# Minibinder mutations against an actinomycete DUF6879 protein

This site on a DUF6879 domain-containing protein from Actinomycetes poses a problem of mixed chemistry. Exposed methionine, phenylalanine, proline and valine side chains lie among acidic and basic residues and stretches of open loop backbone. A binder has to cover the greasy parts while replacing the water around any polar groups it buries.

Target sequence: MPESFDELLAKCSRTALKLEFRDQYMSGDPGYVAWEAGDLDRAVEEYAGWTATARGAIERGVQMKRARVVSEPVSEYITFEHAVTARVNVAAGEQIRWVPRQRVSDLALPGNDVWIFDDSVLQFCLFGGDGRFVANEVNTDPDLVKLCVTAFEAAWERGIDHDQYSVSA

Starting binder, 73 residues: LNLDDDDPENKELKKELKEIWKELAEDYKEIQKGQGYYFDVDNVLTSDYSLKDLLTIVLRTAKDLYDYYKYNQ

Predicted complex (target, then binder):
Amino acid sequence: MPESFDELLAKCSRTALKLEFRDQYMSGDPGYVAWEAGDLDRAVEEYAGWTATARGAIERGVQMKRARVVSEPVSEYITFEHAVTARVNVAAGEQIRWVPRQRVSDLALPGNDVWIFDDSVLQFCLFGGDGRFVANEVNTDPDLVKLCVTAFEAAWERGIDHDQYSVSA
Amino acid sequence: LNLDDDDPENKELKKELKEIWKELAEDYKEIQKGQGYYFDVDNVLTSDYSLKDLLTIVLRTAKDLYDYYKYNQ
């Protein structure tokens, strides 16, 4: 049986890197529904479980970095993610960079969102065109891992730290 | 349709929607883990969401689950 996200993160000891490409994810997320209703505090509260999970890994010594490749002008979903990021992800100790898609036209990037654990294990996150989750796929092929690590580092280098990235109205 | 949260029938409907959410939550929680944004989906059961927001959460969650099962058959 392929390892779950929780099992992969529990075994992770050095780095957990996330490379994200979508402008839309699952719209049924209670945090997103709360934000649409104008309740940012509740939206943040819906992610307390993630904040605790990420903080636990970071306290064990894992470096957590997230590169979010986004299309500008940003979608409403990305506006929501930006609005909660400081109080959810950054508060846990994650390093977050936003990567405008126009800055990466010359990079060879993977086609799907991916977690990279300890430069050795990949978890691809597959989504439908409307943001609906389809499946995770775990892969340990060293050549594919190297390709994804190289892509993450290239995108990260072009990224903007969360506290310097503005979404405009 | 009257969406007044203080209406007694709407308070009862909110209870029913939370029971529906409880039935859906285990599968939606598994989907949430797949995204790597691990959320506590049980917060819906303990929160004071409006009737409108509960309806939105339940309907979109049911749609997400339907699409997940369709693609994983």

The structures and the changes in binding described here all come from computation, and none has been measured. Every mutation is in the binder, and each design is made from the running best and compared with it.

## p.Gln35Phe

The mutation p.Gln35Phe is predicted to be tolerated, with about the same result as the starting design. Gln35, in the binder loop after helix 1, lies against target Met26 and Phe127. Phenylalanine keeps only the Phe127 contact, and binder Tyr38 loses its contact with target Trp50. The ring suits a nonpolar patch chemically, but may be too rigid to reach across this one. The starting design remains the running best.

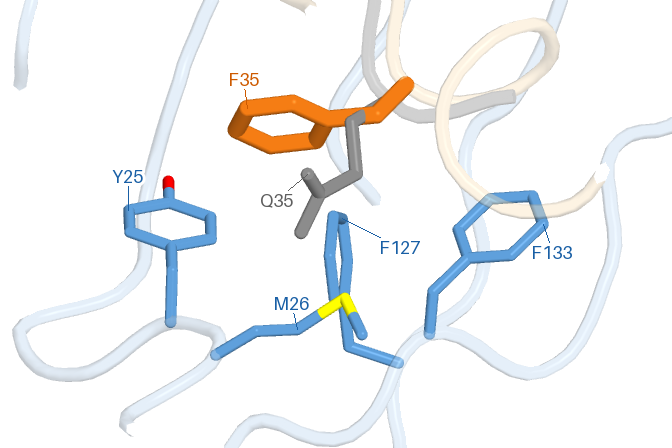
The p.Gln35Phe site with target Met26, Phe127 and Phe133, showing the old side chain in gray, the new one in orange and target residues in blue. The close-ups each come from a single predicted structure, whose polar contacts are dashed; the text follows the consensus of the predictions, so the two can differ.

## p.Tyr28Met, p.Ile57Val and p.Tyr68Gly

Together, p.Tyr28Met, p.Ile57Val and p.Tyr68Gly underperform in silico. In binder helix 1, Tyr28 rests on target Met26 and Gly28 and hydrogen-bonds to the backbone of Asp29, whereas methionine retains only Met26. In helix 3, Val57 still meets target Pro30 and Val33, but Gly68 gives up nearly all of the tyrosine's cover over target Phe133 and Val134. Other contacts lapse too, including the salt bridge from binder Lys33 to target Asp6. Either lost ring could account for the decline, and none of the mutations is kept.

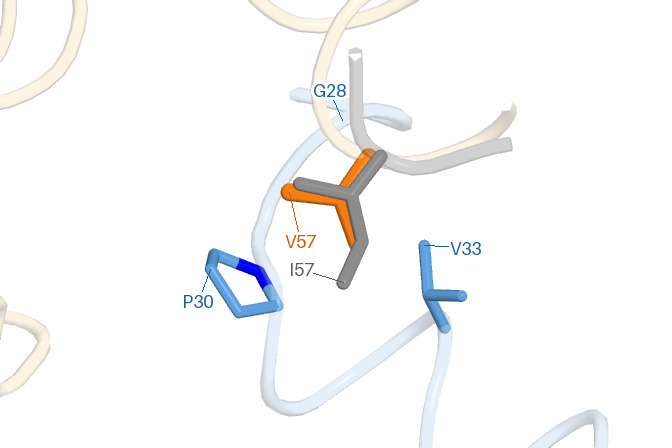
The p.Ile57Val site beside target Gly28, Pro30 and Val33.

## p.Phe39Met

Predicted affinity is essentially unchanged by p.Phe39Met. Phe39, in a binder loop, only grazes target Glu46, while methionine settles against target Pro30. That is a reasonable nonpolar pairing, but it brings no clear gain, and the running best keeps phenylalanine.

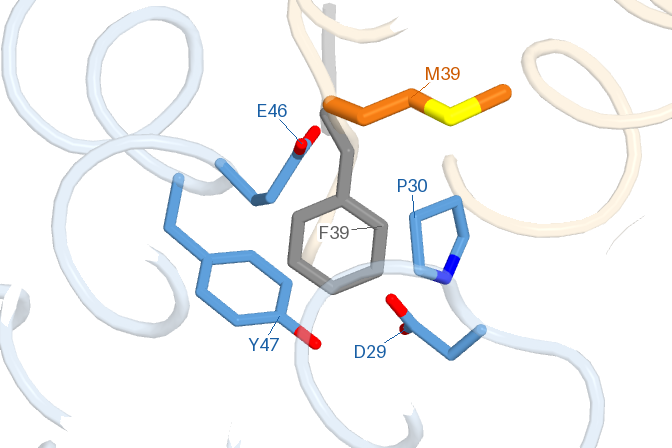
The p.Phe39Met site with target Asp29, Pro30, Glu46 and Tyr47.

## p.Arg60Ile

With p.Arg60Ile, predicted affinity decreases. From binder helix 3, Arg60 lies along target Ser27 and Gly28, hydrogen-bonds to the Ser27 backbone and forms a salt bridge with target Glu36. Isoleucine keeps just the Gly28 contact. Having neither arginine's reach nor its charged tip, it probably leaves those polar partners unsatisfied. Arginine stays.

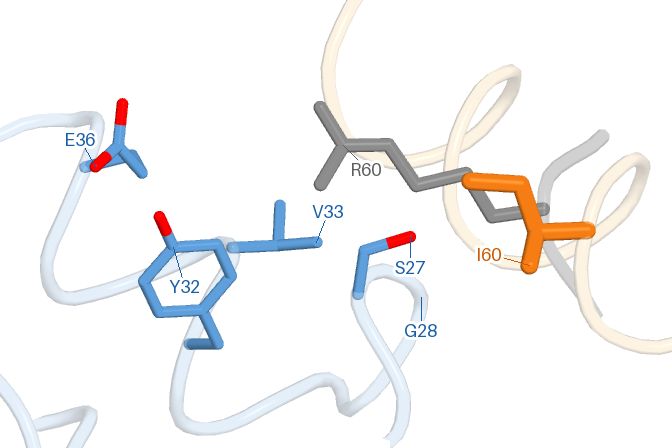
The p.Arg60Ile site with target Ser27, Gly28 and Glu36.

## p.Tyr71Val

The p.Tyr71Val design performs about as well in silico as the running best. Tyr71, near the end of binder helix 3, leans on target Val134. The smaller valine merely brushes Val134 and Arg132, and binder Lys63 also loses contact with target Arg132. The ring appears to contribute little at this edge of the interface, but the mutation offers no advantage and is not adopted.

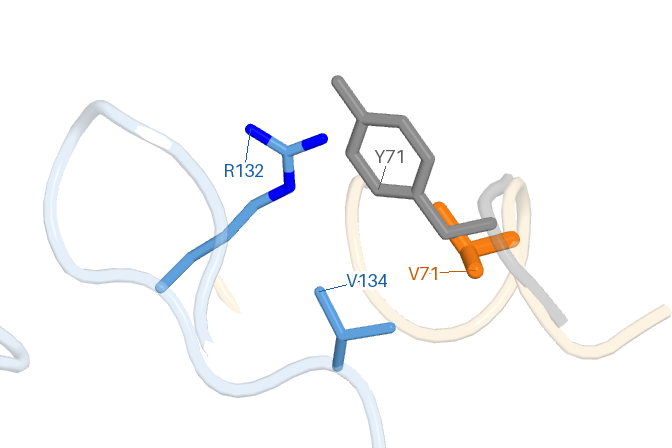
The p.Tyr71Val site next to target Arg132 and Val134.

## p.Asp48Asn, p.Asp53Asn and p.Arg60Tyr

The combination of p.Asp48Asn, p.Asp53Asn and p.Arg60Tyr is predicted to be damaging. The complex cannot be modelled reliably, so only the old contacts offer clues. Binder Asp48, in a loop, is in marginal contact with target Arg42, and Asp53, in helix 3, sits against target Val33. Tyrosine at 60 cannot reproduce the salt bridge to target Glu36. That would fit the isoleucine result, although the two neutralized aspartates may also matter. The running best is unchanged.

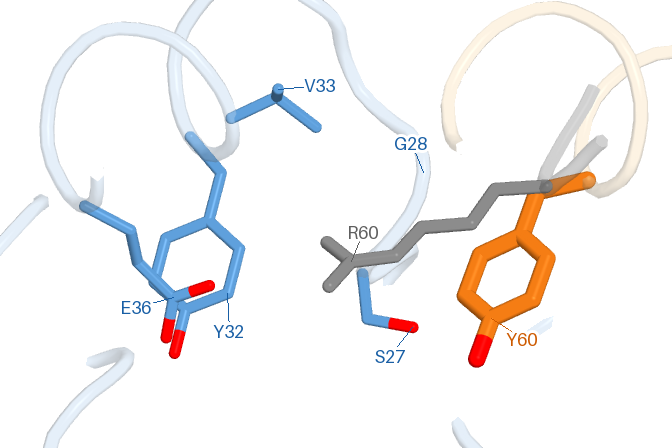
The p.Arg60Tyr site with target Ser27, Gly28, Val33 and Glu36.

## p.Gln35Met

The mutation p.Gln35Met is predicted to be advantageous. Methionine preserves glutamine's contacts with target Met26 and Phe127, extends to Phe133, and forms a hydrogen bond from its own backbone to target Lys18. Since phenylalanine brings no gain at this loop position, hydrophobicity alone is an unlikely explanation. A flexible, unbranched chain seems better able to fit among these side chains. This design becomes the running best.

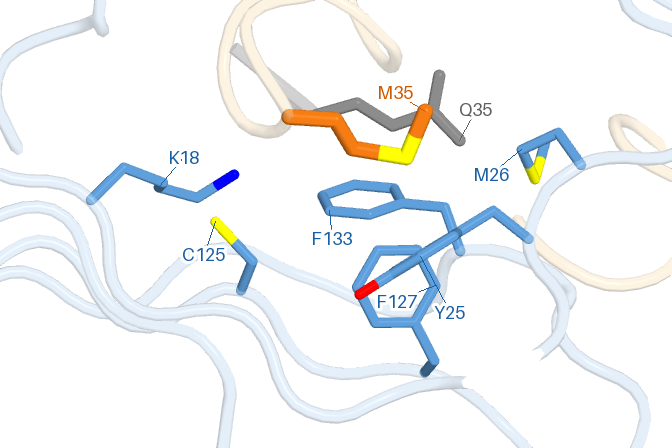
The p.Gln35Met site with target Lys18, Met26, Phe127 and Phe133.

## p.Lys33Glu

Reversing a charge with p.Lys33Glu lowers predicted affinity. Lys33, in the same binder loop, forms a salt bridge with target Asp6, and glutamate instead places one carboxylate near another. In helix 1, binder Tyr28 also loses contact with target Gly28, and binder Gln32 its hydrogen bond to target Asp29. Trading attraction for repulsion is the likely cause, and lysine is retained.

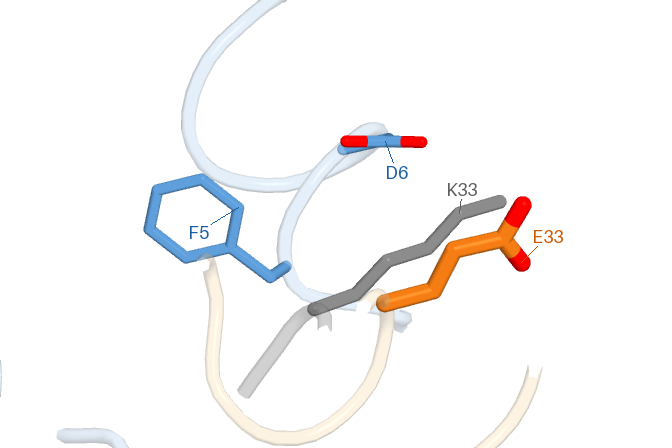
The p.Lys33Glu site facing target Phe5 and Asp6.

## p.Tyr37Phe, p.Tyr38Gln and p.Asn43Lys

A design carrying p.Tyr37Phe, p.Tyr38Gln and p.Asn43Lys underperforms badly in silico and yields no dependable model of the complex. In the running best, binder loop residue Tyr37 touches target Tyr47 and hydrogen-bonds to Glu81, while binder Tyr38 lies on target Gly49. Asn43, in binder helix 2, hydrogen-bonds to target Glu46. The mutations remove a hydroxyl, a flat ring and a short amide all at once, so their effects cannot be separated. All are discarded.

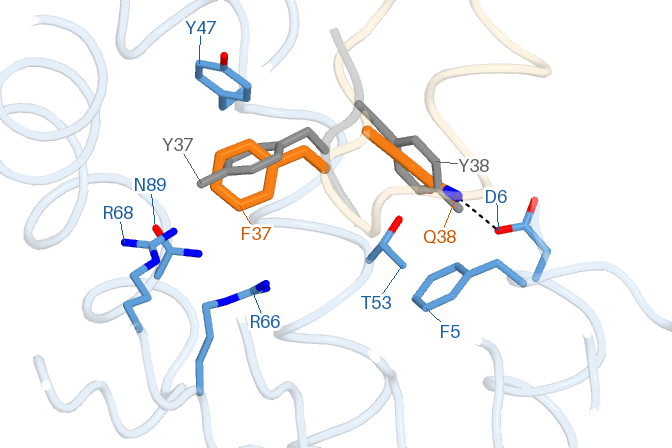
The p.Tyr38Gln and p.Tyr37Phe sites with target Phe5, Asp6, Tyr47 and Thr53.

## p.Tyr49Asp

Predicted affinity falls sharply with p.Tyr49Asp. Tyr49, in the binder loop before helix 3, lies against target Arg42 and hydrogen-bonds to target Glu46. No trustworthy placement emerges for the mutant. Aspartate might seem a good partner for an arginine, but it is much shorter, offers no ring surface and would bring negative charge toward Glu46. Those drawbacks plausibly dominate, and tyrosine stays.

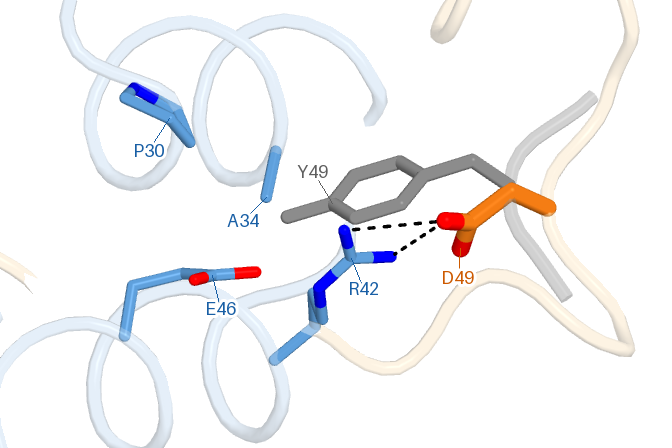
The p.Tyr49Asp site with target Ala34, Arg42 and Glu46.

## p.Tyr28Ile

The mutation p.Tyr28Ile is predicted to be damaging. Binder Tyr28 spans target Met26, Gly28 and Asp29 and hydrogen-bonds to the Asp29 backbone, whereas isoleucine makes no lasting contact with the target. Binder Trp21 loses target Pro30 and binder Gln32 loses its bond to Asp29, though binder Phe39 gains a contact there. This stretch of target loop seems to need both the reach and the hydroxyl of tyrosine, which remains in the running best.

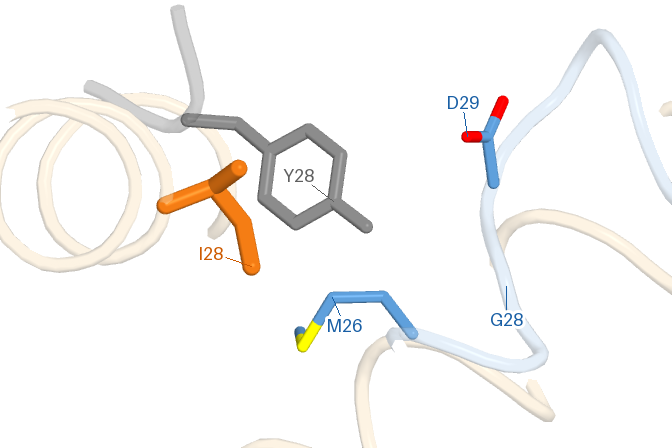
The p.Tyr28Ile site with target Met26, Gly28 and Asp29.

## p.Gln32Phe, p.Met35Pro and p.Asn43Lys

Combining p.Gln32Phe, p.Met35Pro and p.Asn43Lys causes a large decrease in predicted affinity, and the binder's placement becomes uncertain. The mutations replace binder Gln32 and Asn43, which hydrogen-bond to target Asp29 and Glu46 respectively, as well as Met35 on the Met26, Phe127 and Phe133 patch. Proline shortens that side chain and constrains the loop, which makes it a suspect. However, p.Asn43Lys also appears in the earlier, strongly unfavorable combination, and neither is tested alone. Nothing is carried forward.

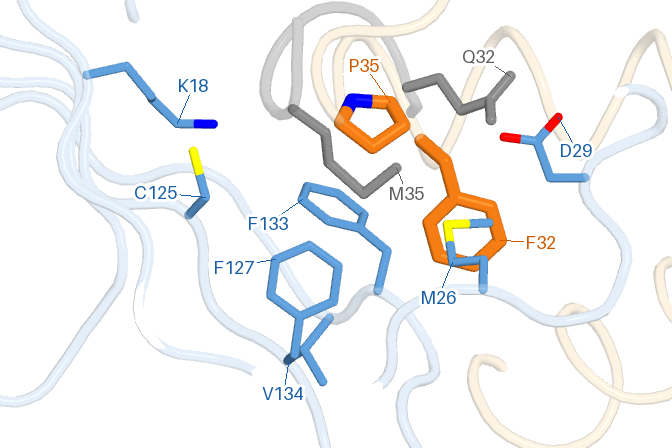
The p.Met35Pro and p.Gln32Phe sites with target Lys18, Met26, Asp29, Phe127 and Phe133.

## p.Tyr38Asn

The p.Tyr38Asn design underperforms the running best in silico. Tyrosine in this binder loop lies on target Gly49, while asparagine only skims Trp50, and binder Tyr28 loses its contact with target Gly28. A glycine leaves a flat spot on a helix that a broad ring can cover, and a small amide probably cannot do the same. Tyr38 is kept.

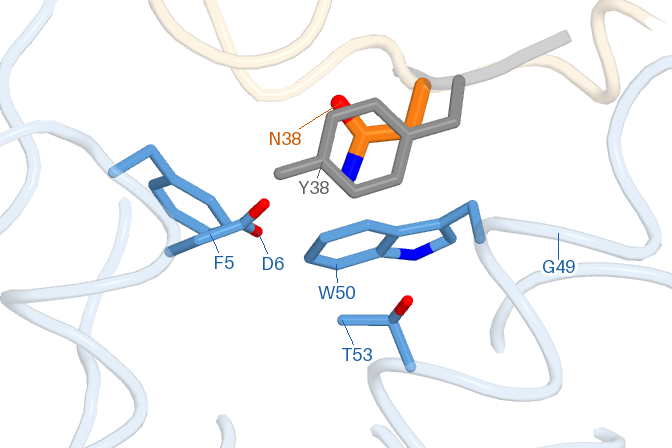
The p.Tyr38Asn site with target Gly49, Trp50 and Thr53.

## p.Gln32Phe, p.Tyr37Ile and p.Asp64Glu

With p.Gln32Phe, p.Tyr37Ile and p.Asp64Glu, predicted affinity increases. In binder helix 1, Phe32 exchanges the hydrogen bond to target Asp29 for nonpolar contact with Met26 and Phe133. In the loop, Ile37 still touches target Tyr47 but has no bond to Glu81. In helix 3, Glu64 stays against target Met26 and gives up aspartate's salt bridge with Arg132. Its longer chain instead hydrogen-bonds to Ser27 and to the backbone of Ser27 and Gly28. Binder Thr61 gains contact with target Gly28, while binder Tyr28 loses Met26.

Better cover of the nonpolar patch and better pairing with the target loop are both credible reasons, but no single mutation can take the credit. The result does show that Phe32, present in an earlier unfavorable combination, can be accommodated. All three mutations enter the running best.

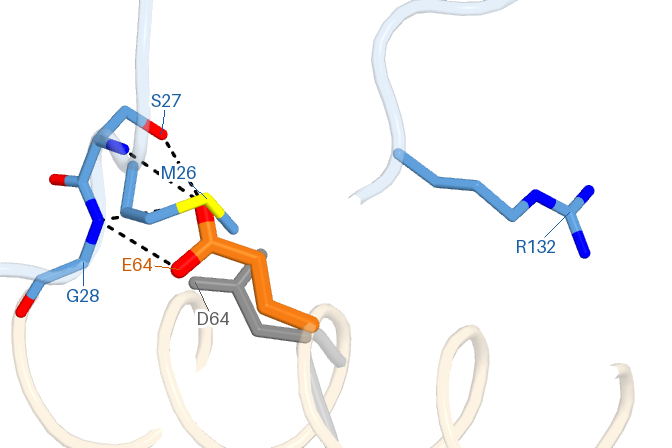
The p.Asp64Glu site with target Met26, Ser27, Gly28 and Arg132.

## p.Tyr28Thr

The mutation p.Tyr28Thr is predicted to be severely damaging, and no convincing complex is obtained. In the running best, binder Tyr28 touches target Gly28 and hydrogen-bonds to the Asp29 backbone. Threonine has a hydroxyl too, but probably holds it too close to the binder helix to bridge the gap. The methionine and isoleucine designs also lack this bond and also decline. Tyrosine is retained.

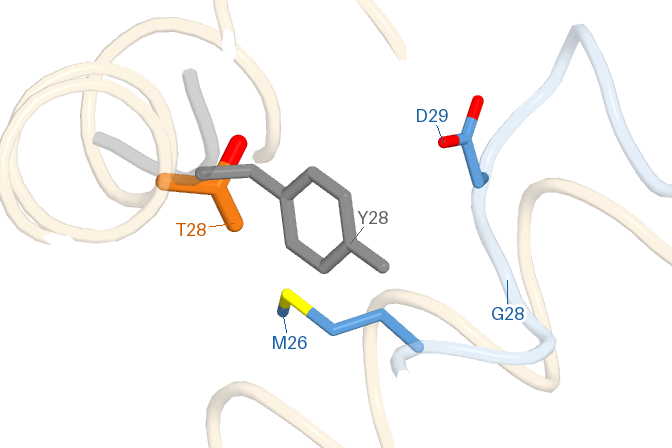
The p.Tyr28Thr site with target Met26, Gly28 and Asp29.

## p.Asp53Leu

A steep drop in predicted affinity follows p.Asp53Leu. Binder Asp53, in helix 3, sits against target Val33, but leucine contacts Ala37 instead. Farther away, binder Tyr28 shifts from target Gly28 to Met26 and loses its bond to Asp29, and the backbone of binder Gly34 loses a hydrogen bond to target Trp115. The local contacts do not explain so large an effect. The distant losses suggest that leucine changes how the whole binder sits, and the mutation is not kept.

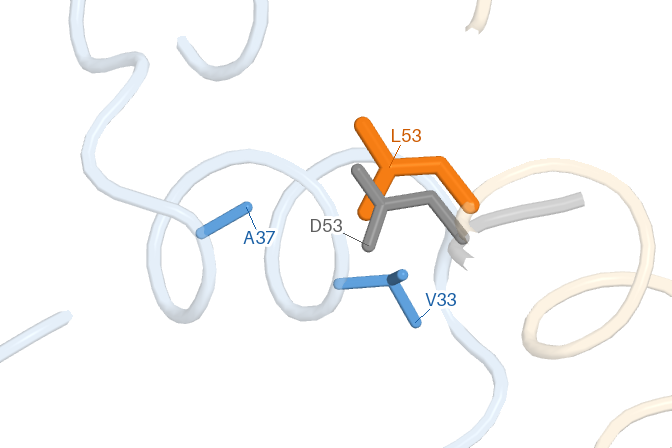
The p.Asp53Leu site beside target Val33 and Ala37.

## p.Lys70Glu

The p.Lys70Glu design outperforms the running best in silico by a wide margin. Lys70, late in binder helix 3, has no stable contact with the target, whereas glutamate forms a salt bridge with target Arg132. The backbone of binder Asp67 also gains a hydrogen bond to Arg132, although binder Tyr28 loses contact with target Gly28. The gain probably comes from replacing a positive charge near the arginine with a complementary one. This design becomes the running best.

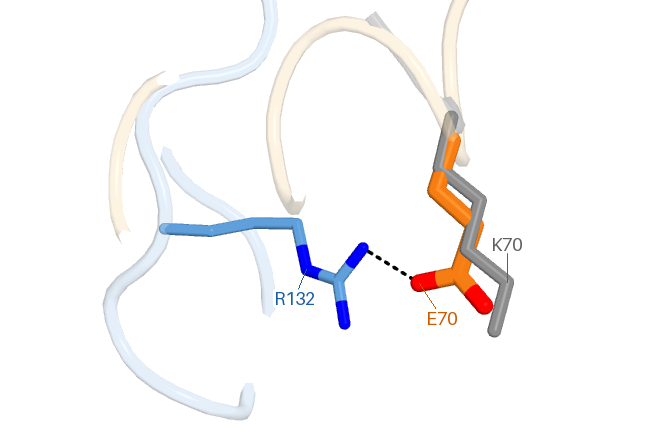
The p.Lys70Glu site facing target Arg132.

## The resulting binder

The best design overall carries p.Gln32Phe, p.Gln35Met, p.Tyr37Ile, p.Asp64Glu and p.Lys70Glu. Its predicted affinity is far higher than that of the starting design, and its interface is modelled with confidence.

Final sequence: LNLDDDDPENKELKKELKEIWKELAEDYKEIFKGMGIYFDVDNVLTSDYSLKDLLTIVLRTAKELYDYYEYNQ

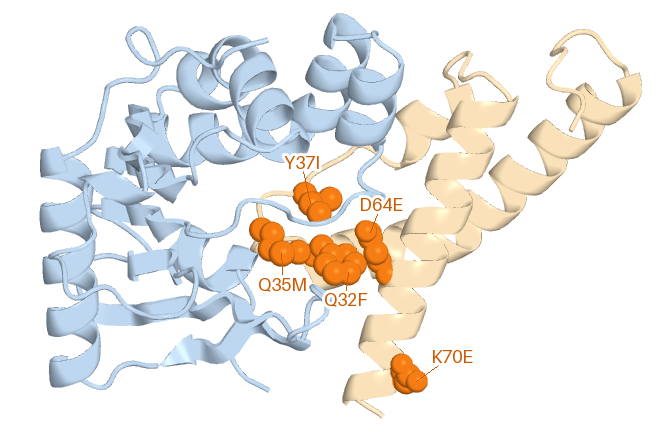
The final complex, with the target in pale blue, the binder in pale orange and the side chains that differ from the start as orange spheres.

## What this target wants from a binder

The predictions favor nonpolar cover over target Met26, Phe127 and Phe133, with a flexible methionine at binder position 35. Binder Phe32 and Tyr68 share this patch, though neither is tested alone. Target Pro30 and Val33 form another nonpolar surface, covered by binder residues including Trp21, Val44 and Ile57.

Around these patches, the predictions favor side chains long enough to reach polar partners. Binder Tyr28 bonds to the backbone of target Asp29, Arg60 to Ser27 and Glu36, and Glu64, introduced as part of a combination, to Ser27 and Gly28. Tyrosine is also preferred at binder position 38, over target Gly49, and at 49, against target Arg42 and Glu46. Charges do best when complementary, with binder Lys33 opposite target Asp6 and binder Glu70 opposite target Arg132.

The changes to avoid, by these predictions, are smaller residues in place of binder Tyr28, Tyr38 or Tyr49, loss of Arg60, an acid at 33 and leucine at 53. Binder positions 39 and 71 appear more forgiving.